The target was an Hpt (histidine phosphotransfer) domain-containing protein from Oligoflexales, and the sequence used may represent a single domain of it. The modeled site combined a helical surface, formed mostly near the N-terminus, with a loop and strand near the C-terminus.

Target sequence: MLIEVDKELEDVFPVYIRNRQEDLMNLEISLERKDFDVLKQIGHKVAGNAAGYGLQDLGKFAKDLESSAADKKLDECQKLVVQMKDYIKGLELKFV

Starting binder, a 114-residue nanobody (VHH): QVQLVESGGGLVQAGGSLRLSCAASGSIEDVDLMGWYRQAPGKQRELVAAILFGDVKMYADSVKGRFTLSRDNAKNTVYLQMNSLKPEDTAVYYCNVNKDGDYWGQGTQVTVSS

Co-folded model of the target and the binder:
């Protein structure tokens, strides 16, 4: 999926993406441990920052993850983490 | 310490193709960024294309649809396939790796004649 992003973000995007990959690893660990507090916390954080980097769909998945974790809906959390992982893995960025 | 060896530069006519290679002395799987910058005479060095951690790719707008990154982890090598070359692509192309430090190759000249 090709995402057009503001060129002013070019220098910070590598760090941003690495941090999201670390979040995905922590989400997978938290799913295995059924740690809904961590799932909710990471969902909240990513929902708050993704749109600013042009990743609106990631932000939507993260918002739904926060809500599903608050309701302790494990199967829904698992599906959303897979969606977040697939979204990041499929990214291609073009700076304009 | 990471050492980078670039190859594949040269002189080509507009519309032609070149493939740049950058071989690293160590693993490239856990880098923050590995890719290509270029610098034309009198201009600042600019990003051309890069692979980020987790295999996310970045491209400059000026090379969209013409340049393609790939990598071979077994050979610790990143490739830049450059198609439909234009005279404005003329520059020294530098391989760059950012891992636990910022590492640069010596550069390879690409010259596109009209």
């Amino acid at each position: 999926m090709l995402i057009e992003v503001d060129k002013e973000l070019e220098d910070v995007f590598p760090v941003y993406i690495r941090n999201r990959q670390e979040d995905l690893m922590n989400l997978e660990i938290s799913l295995e441990r059924k740690d809904f507090d961590v799932l909710k916390q990471i969902g909240h954080k990513v929902a708050g920052n993704a749109a600013g980097y042009g990743l609106q769909d990631l932000g939507k998945f993260a918002k739904d993850l926060e809500s599903s974790a608050a309701d302790k809906k494990l199967d829904e959390c698992q599906k959303l983490v897979v969606q977040m992982k697939d979204y990041i893995k499929g990214l291609e960025l073009k700076f304009v | 310490q990471v050492q980078l060896v670039e190859s594949g530069g040269g002189l080509v006519q507009a519309g032609g193709s070149l493939r740049l290679s950058c071989a690293a002395s160590g693993s490239i799987e856990d880098v923050d960024l590995m890719g290509w910058y270029r610098q034309a005479p009198g201009k600042q060095r600019e990003l051309v294309a890069a692979i980020l951690f987790g295999d996310v790719k970045m491209y400059a707008d000026s090379v969209k649809g013409r340049f393609t990154l790939s990598r071979d982890n077994a050979k610790n090598t990143v490739y830049l396939q450059m198609n439909s070359l234009k005279p404005e692509d003329t520059a020294v192309y530098y391989c760059n790796v950012n891992k636990d430090g910022d590492y640069w190759g010596q550069g390879t000249q690409v010259t596109v004649s009209s």

Residues were numbered sequentially along each chain, not by an antibody scheme. All structures were computed, and every statement about binding is a prediction from a modeled interface, not a measurement. Each variant was made from and compared with the best design so far, called the working design. Initially this was the starting nanobody, which could not be placed on the target with confidence.

The CDR2 replacement Y59F made predicted binding weaker. It removed the hydroxyl of binder Tyr59 and kept the aromatic ring. Neither design had a reliable pose, so the decline could not be traced to a contact.

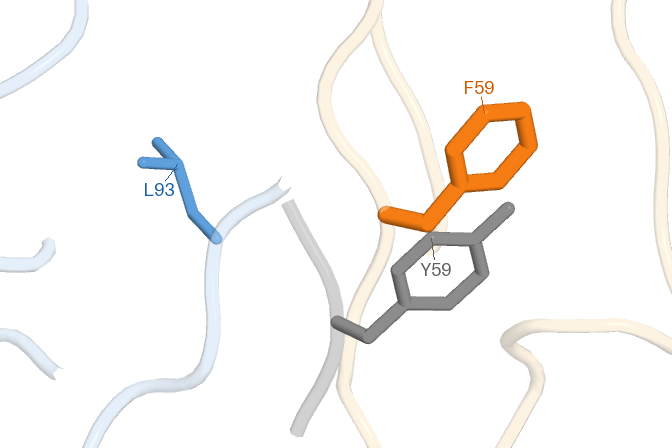
Y59F beside target Leu93, with the old side chain in gray, the new one in orange and target residues in blue. Throughout, dashed lines are the polar contacts of just the one model drawn; some don't hold up in repeat predictions, and the text doesn't count them.

Judged against the working design, the G54D variant's predicted hold on the target was looser. A flexible CDR2 glycine had given way to a short, negatively charged side chain. The binder's placement remained uncertain, leaving the cause open.

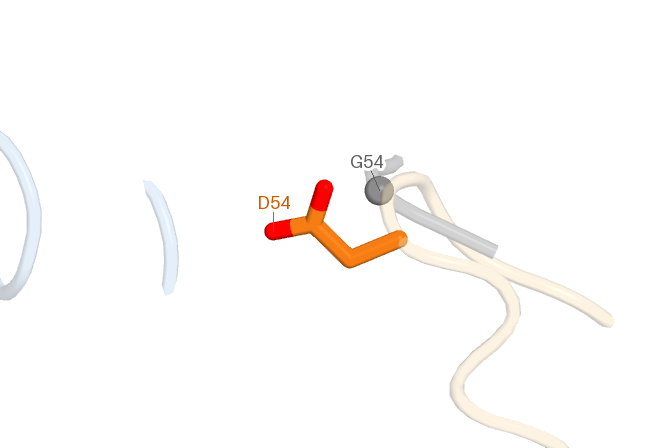
G54D, with the old binder laid onto the new pose and no target residue near enough to be drawn.

The G54S variant showed poorer predicted binding. Serine is polar but neutral, so negative charge alone was unlikely to explain both results at this position. Again there was no dependable pose, and the starting sequence remained the working design.

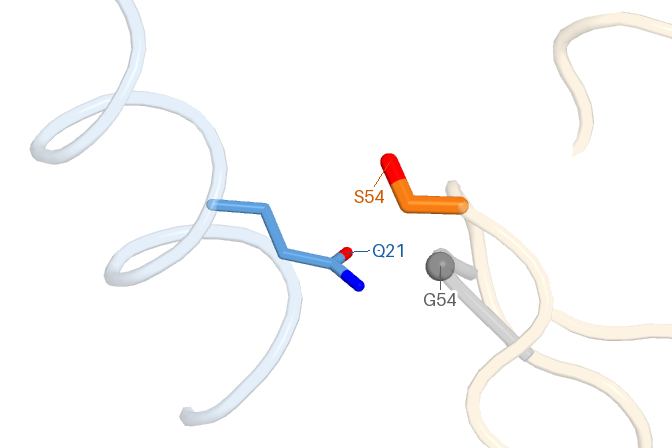
G54S shown with target Gln21.

Predicted affinity for the L33H variant went down. The replacement exchanged an aliphatic CDR1 side chain for a more polar ring, but the modeled complexes were too uncertain to show what either residue touched.

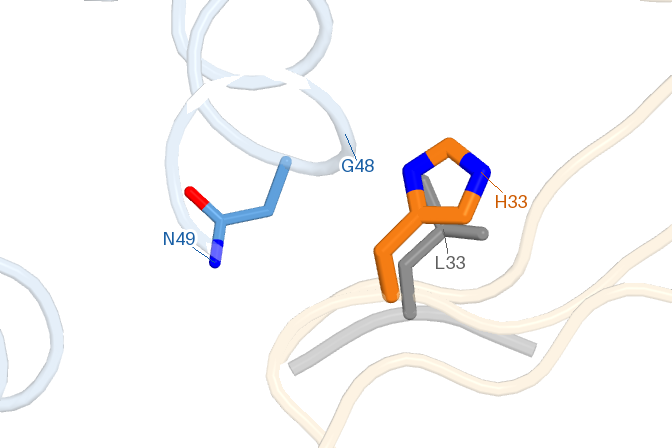
L33H with target Gly48 and Asn49, the old binder laid onto the new pose.

Following N98R, the binder's computed affinity for the target increased relative to the working design. A confident pose emerged, in which Arg98 of CDR3 formed a salt bridge with target Asp11. Arginine offers a reach and a positive charge that asparagine lacks, and this pairing plausibly helped to fix the binder's orientation. N98R was carried forward.

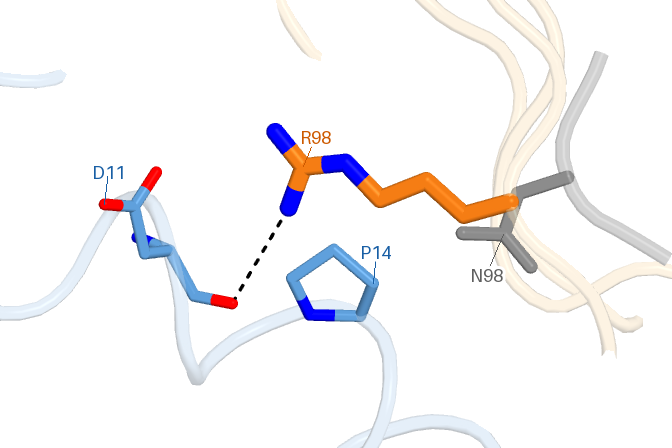
N98R shown with target Asp11 and Pro14.

As a result of Y59S, predicted affinity was gained. Binder Tyr59 had made a main-chain hydrogen bond with target Leu93, and Ser59 kept it while adding another with target Phe95. Nearby, binder Asp61 came to rest against target Val96, although binder Lys64 lost its salt bridge with target Glu92 and approached the like-charged target Lys94. Since phenylalanine had not helped in the starting design, the benefit may have come from removing the bulky ring and letting the backbones pair more closely. Y59S joined N98R in the working design.

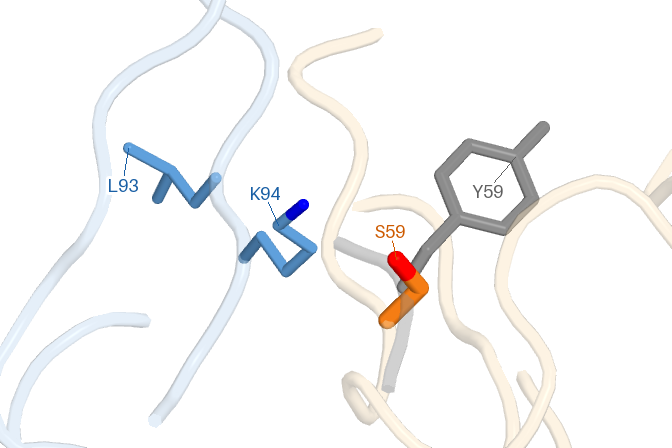
Y59S shown with target Leu93 and Lys94.

L33Q made modeled binding weaker. Binder Gln33 still lay against target Pro14, as leucine had, but binder Met58 lost its contact with that proline. The hydrogen bond from binder Ser59 to target Phe95 and the contact of binder Asp61 with target Val96 also disappeared. Together with the histidine result, this suggested that a nonpolar side chain better suited the proline ring, and Leu33 was retained.

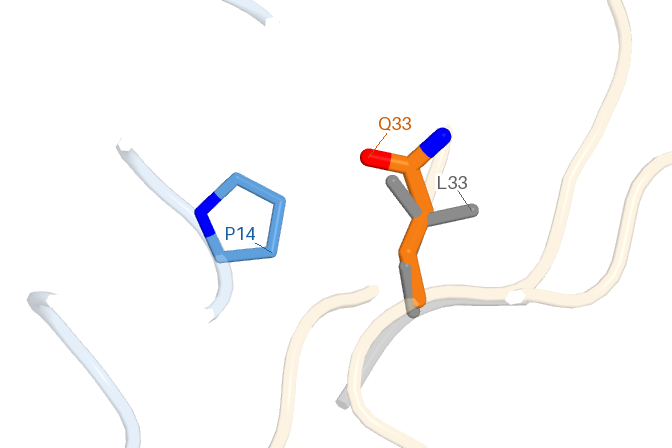
L33Q shown with target Pro14.

Compared with the working design, the D30E variant's predicted hold was neither appreciably firmer nor looser. Either acid at this CDR1 position formed a salt bridge with target Arg18, and Glu30 also hydrogen-bonded to it through its own backbone. The extra bond brought no evident advantage, so Asp30 stayed.

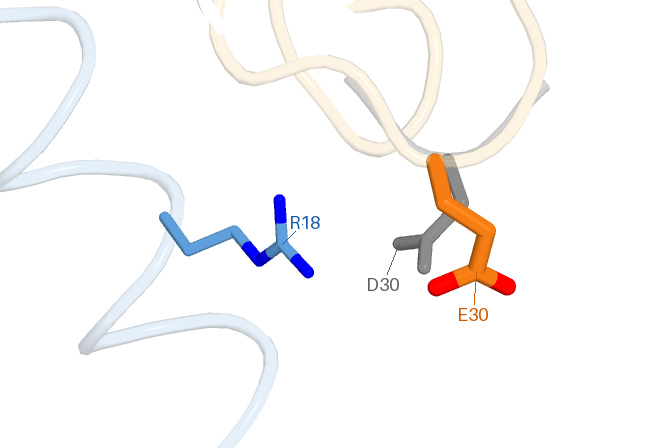
D30E shown with target Arg18.

The K57A variant showed far poorer predicted binding. Lys57 in CDR2 had made a backbone-to-backbone hydrogen bond with target Leu93, whereas the variant could not be placed reliably. Alanine can form the same bond, so that contact did not explain the size of the loss. The long lysine side chain may have supported the local strand conformation or the charge balance near target Glu92.

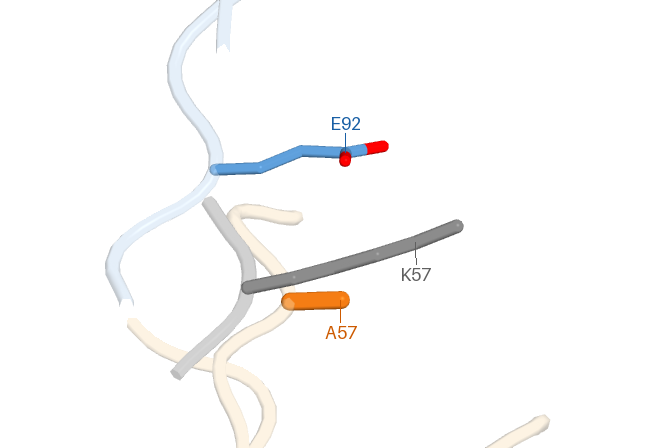
K57A with target Glu92, the variant laid onto the earlier design's pose.

Predicted affinity for the V56G variant went down sharply. Val56 in CDR2 had nestled against target Ile17, Leu91 and Leu93, a hydrophobic patch between the helix and the C-terminal segment. With glycine, no trustworthy pose remained. Removing the side chain probably left this patch uncovered and also loosened the binder's backbone.

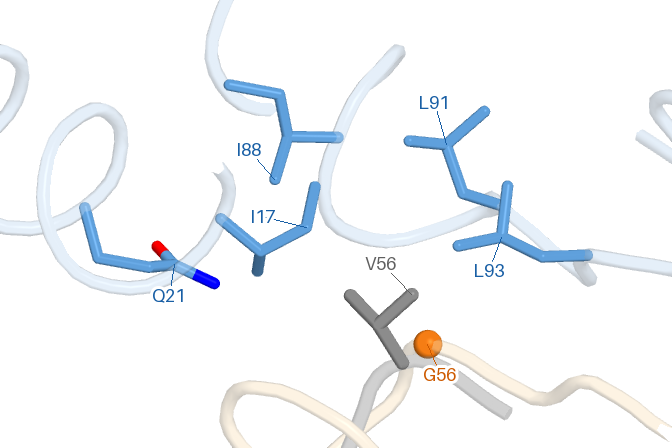
V56G with target Ile17, Gln21, Ile88, Leu91 and Leu93, the variant laid onto the earlier design's pose.

Following R98E, computed affinity decreased greatly relative to the working design. The replacement reversed the charge of the binder residue that had paired with target Asp11, and the pose became uncertain. Repulsion between two carboxylates, in place of a salt bridge, was a likely cause.

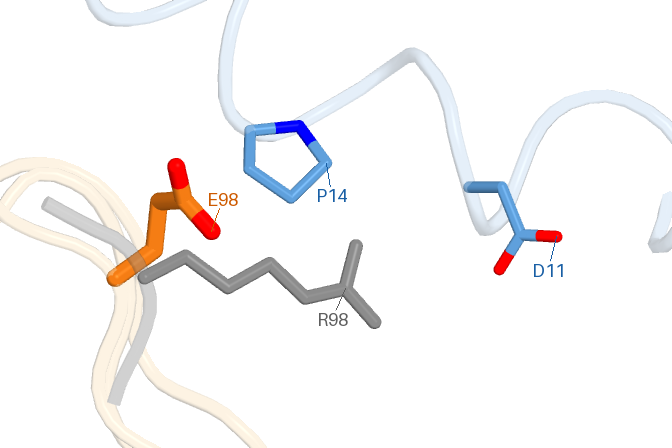
R98E with target Asp11 and Pro14, the variant laid onto the earlier design's pose.

As a result of F53D, much predicted affinity was lost. Phe53 in CDR2 had rested against target Arg18 and Gln21, with its backbone hydrogen-bonded to the latter. The variant had no well-defined placement. Although aspartate might have paired with the arginine, this surface appeared to favor a broad ring that could cover the aliphatic portions of both side chains.

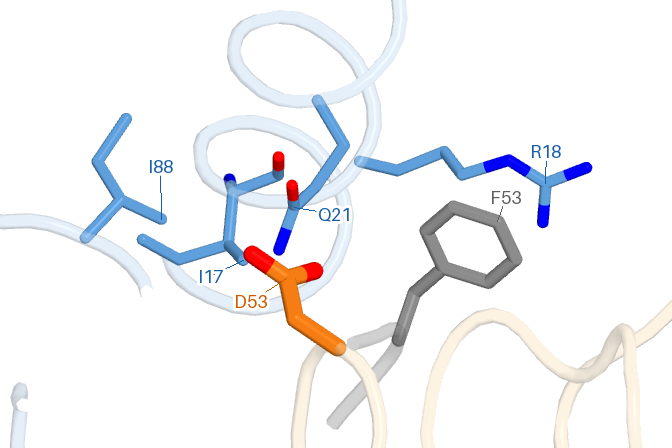
F53D with target Ile17, Arg18, Gln21 and Ile88, the variant laid onto the earlier design's pose.

R98M made predicted binding much weaker. The salt bridge to target Asp11 vanished, and binder Met98 found no lasting partner. Binder Phe53, Asp55 and Lys57 gained contacts with target Ile17, Lys89 and Leu91, respectively, while the Asp30 salt bridge, the Phe53 backbone hydrogen bond and the packing of Val56 against target Ile17 were lost. Because methionine is long but neutral, the result agreed with those for asparagine and glutamate in pointing to a need for positive charge. Arg98 was kept.

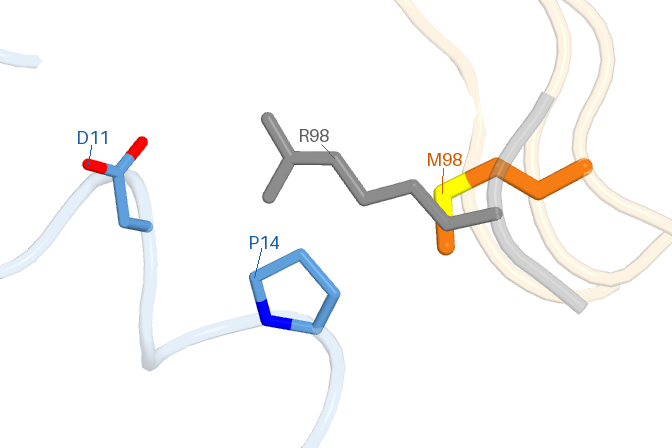
R98M shown with target Asp11 and Pro14.

Against the working design, the V31I variant's modeled hold on the target was looser. Both side chains at this CDR1 position only grazed target Arg18, and neighboring binder Asp30 gained packing and a backbone hydrogen bond with that arginine. These contacts did not account for the decline, and the replacement was not adopted.

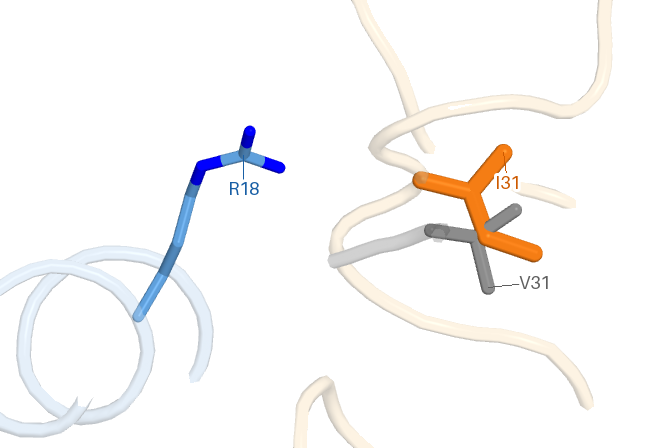
V31I shown with target Arg18.

The G54L variant showed far better predicted binding. Binder Gly54 had scarcely reached target Gln21, whereas Leu54 packed against target Gln21, Leu24 and Ile88 and made a main-chain hydrogen bond with target Gly90. Binder Lys57 added a main-chain bond with target Leu91, and binder Met58 met target Glu10. The Asp30 salt bridge, the Phe53 backbone hydrogen bond and the Asp61 contact with target Val96 were given up.

Leucine probably filled a largely hydrophobic recess that glycine had left empty. Such a recess would offer little to aspartate or serine, although those were tested before a confident pose existed. The working design now carried G54L, Y59S and N98R.

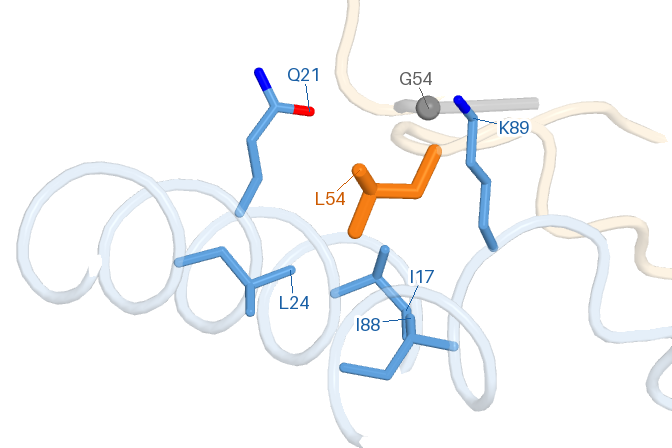
G54L shown with target Ile17, Gln21, Leu24, Ile88 and Lys89.

Predicted affinity for the L52I variant went down steeply. Ile52 in CDR2 touched target Pro14 and Ile17, just as leucine had. Binder Leu33, however, lost its contact with Pro14, while binder Lys57 and Asp61 gained contacts with target Glu92 and Val96, respectively. Branching closer to the backbone may have disturbed the fit around the proline, though these modest changes did not fully explain so large a loss.

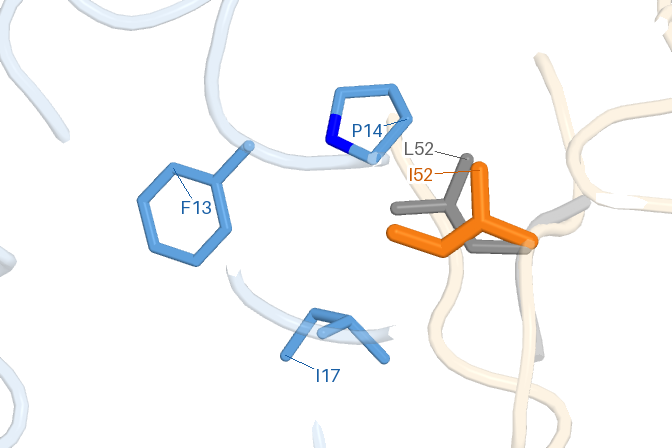
L52I shown with target Phe13, Pro14 and Ile17.

Following L52F, modeled affinity decreased greatly from that of the working design. Where binder Leu52 had fitted against target Pro14 and Ile17, the larger ring gave no reliable pose. Both replacements at this position were hydrophobic, which suggested that leucine's particular shape mattered, and it was retained.

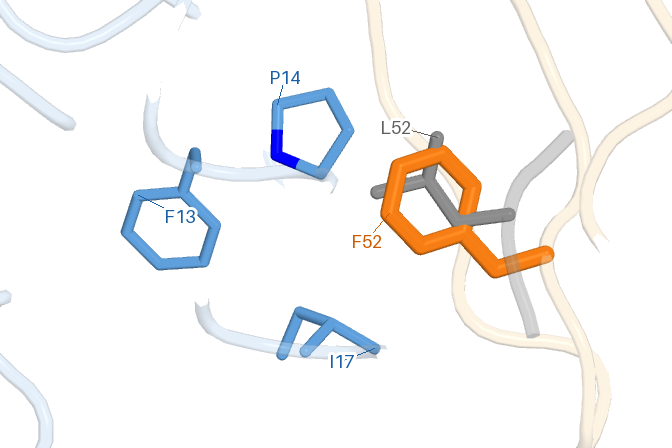
L52F with target Phe13, Pro14 and Ile17, the variant laid onto the earlier design's pose.

As a result of L54V, a great deal of predicted affinity was lost. Binder Val54 still touched target Gln21 but no longer reached Leu24 or Ile88, and the hydrogen bond with target Gly90 was gone. Binder Val56, Lys57 and Met58 also lost their respective contacts with target Ile17, Leu91 and Glu10. A restored salt bridge from binder Asp30 to target Arg18 and a new hydrogen bond from binder Arg98 to the backbone of target Asp11 did not compensate. Valine was apparently too short for the recess.

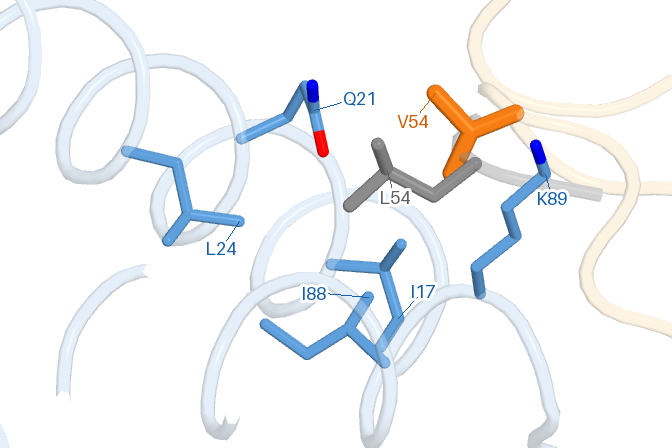
L54V shown with target Ile17, Gln21, Leu24, Ile88 and Lys89.

The best design overall combined G54L, Y59S and N98R. It had a confidently modeled interface and was predicted to bind far better than the starting nanobody.

Final sequence: QVQLVESGGGLVQAGGSLRLSCAASGSIEDVDLMGWYRQAPGKQRELVAAILFLDVKMSADSVKGRFTLSRDNAKNTVYLQMNSLKPEDTAVYYCNVRKDGDYWGQGTQVTVSS

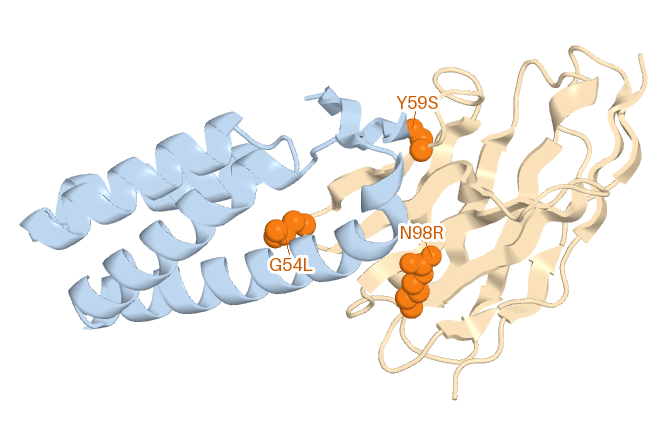
The whole final complex, with the target in pale blue, the binder in pale orange and the side chains that differ from the start as orange spheres.

Taken together, the predictions favored a binder whose CDR2 paired its backbone with the target's C-terminal loop and strand while covering the adjacent helical surface with nonpolar side chains. In the final model, binder residues 54, 57 and 59 supplied the main-chain bonds. The preferred side chains were leucine at 52 against target Pro14 and Ile17, phenylalanine at 53 over target Arg18 and Gln21, leucine at 54 reaching target Leu24 and Ile88, and valine at 56 on the neighboring hydrophobic patch. Lysine was favored at 57, a small serine at 59, and leucine at 33 beside target Pro14. In CDR3, positively charged Arg98 was preferred, although its salt bridge with target Asp11, seen in earlier models, was not among the final contacts. Binder Leu47 and Met58 added packing, and binder Asp32 and Asp61 formed salt bridges with target Arg18 and Lys94, respectively, but these positions were not varied.

The predictions argued against polar residues at binder position 33, short or polar ones at 54, an acid at 53, and loss of the positive charge at 98. They also disfavored trimming the side chains at 56 or 57 and keeping an aromatic ring at 59. Even conservative hydrophobic exchanges at 31, 52 and 54 lowered predicted affinity, so this target appeared to require side chains matched in length and branching as well as in chemistry.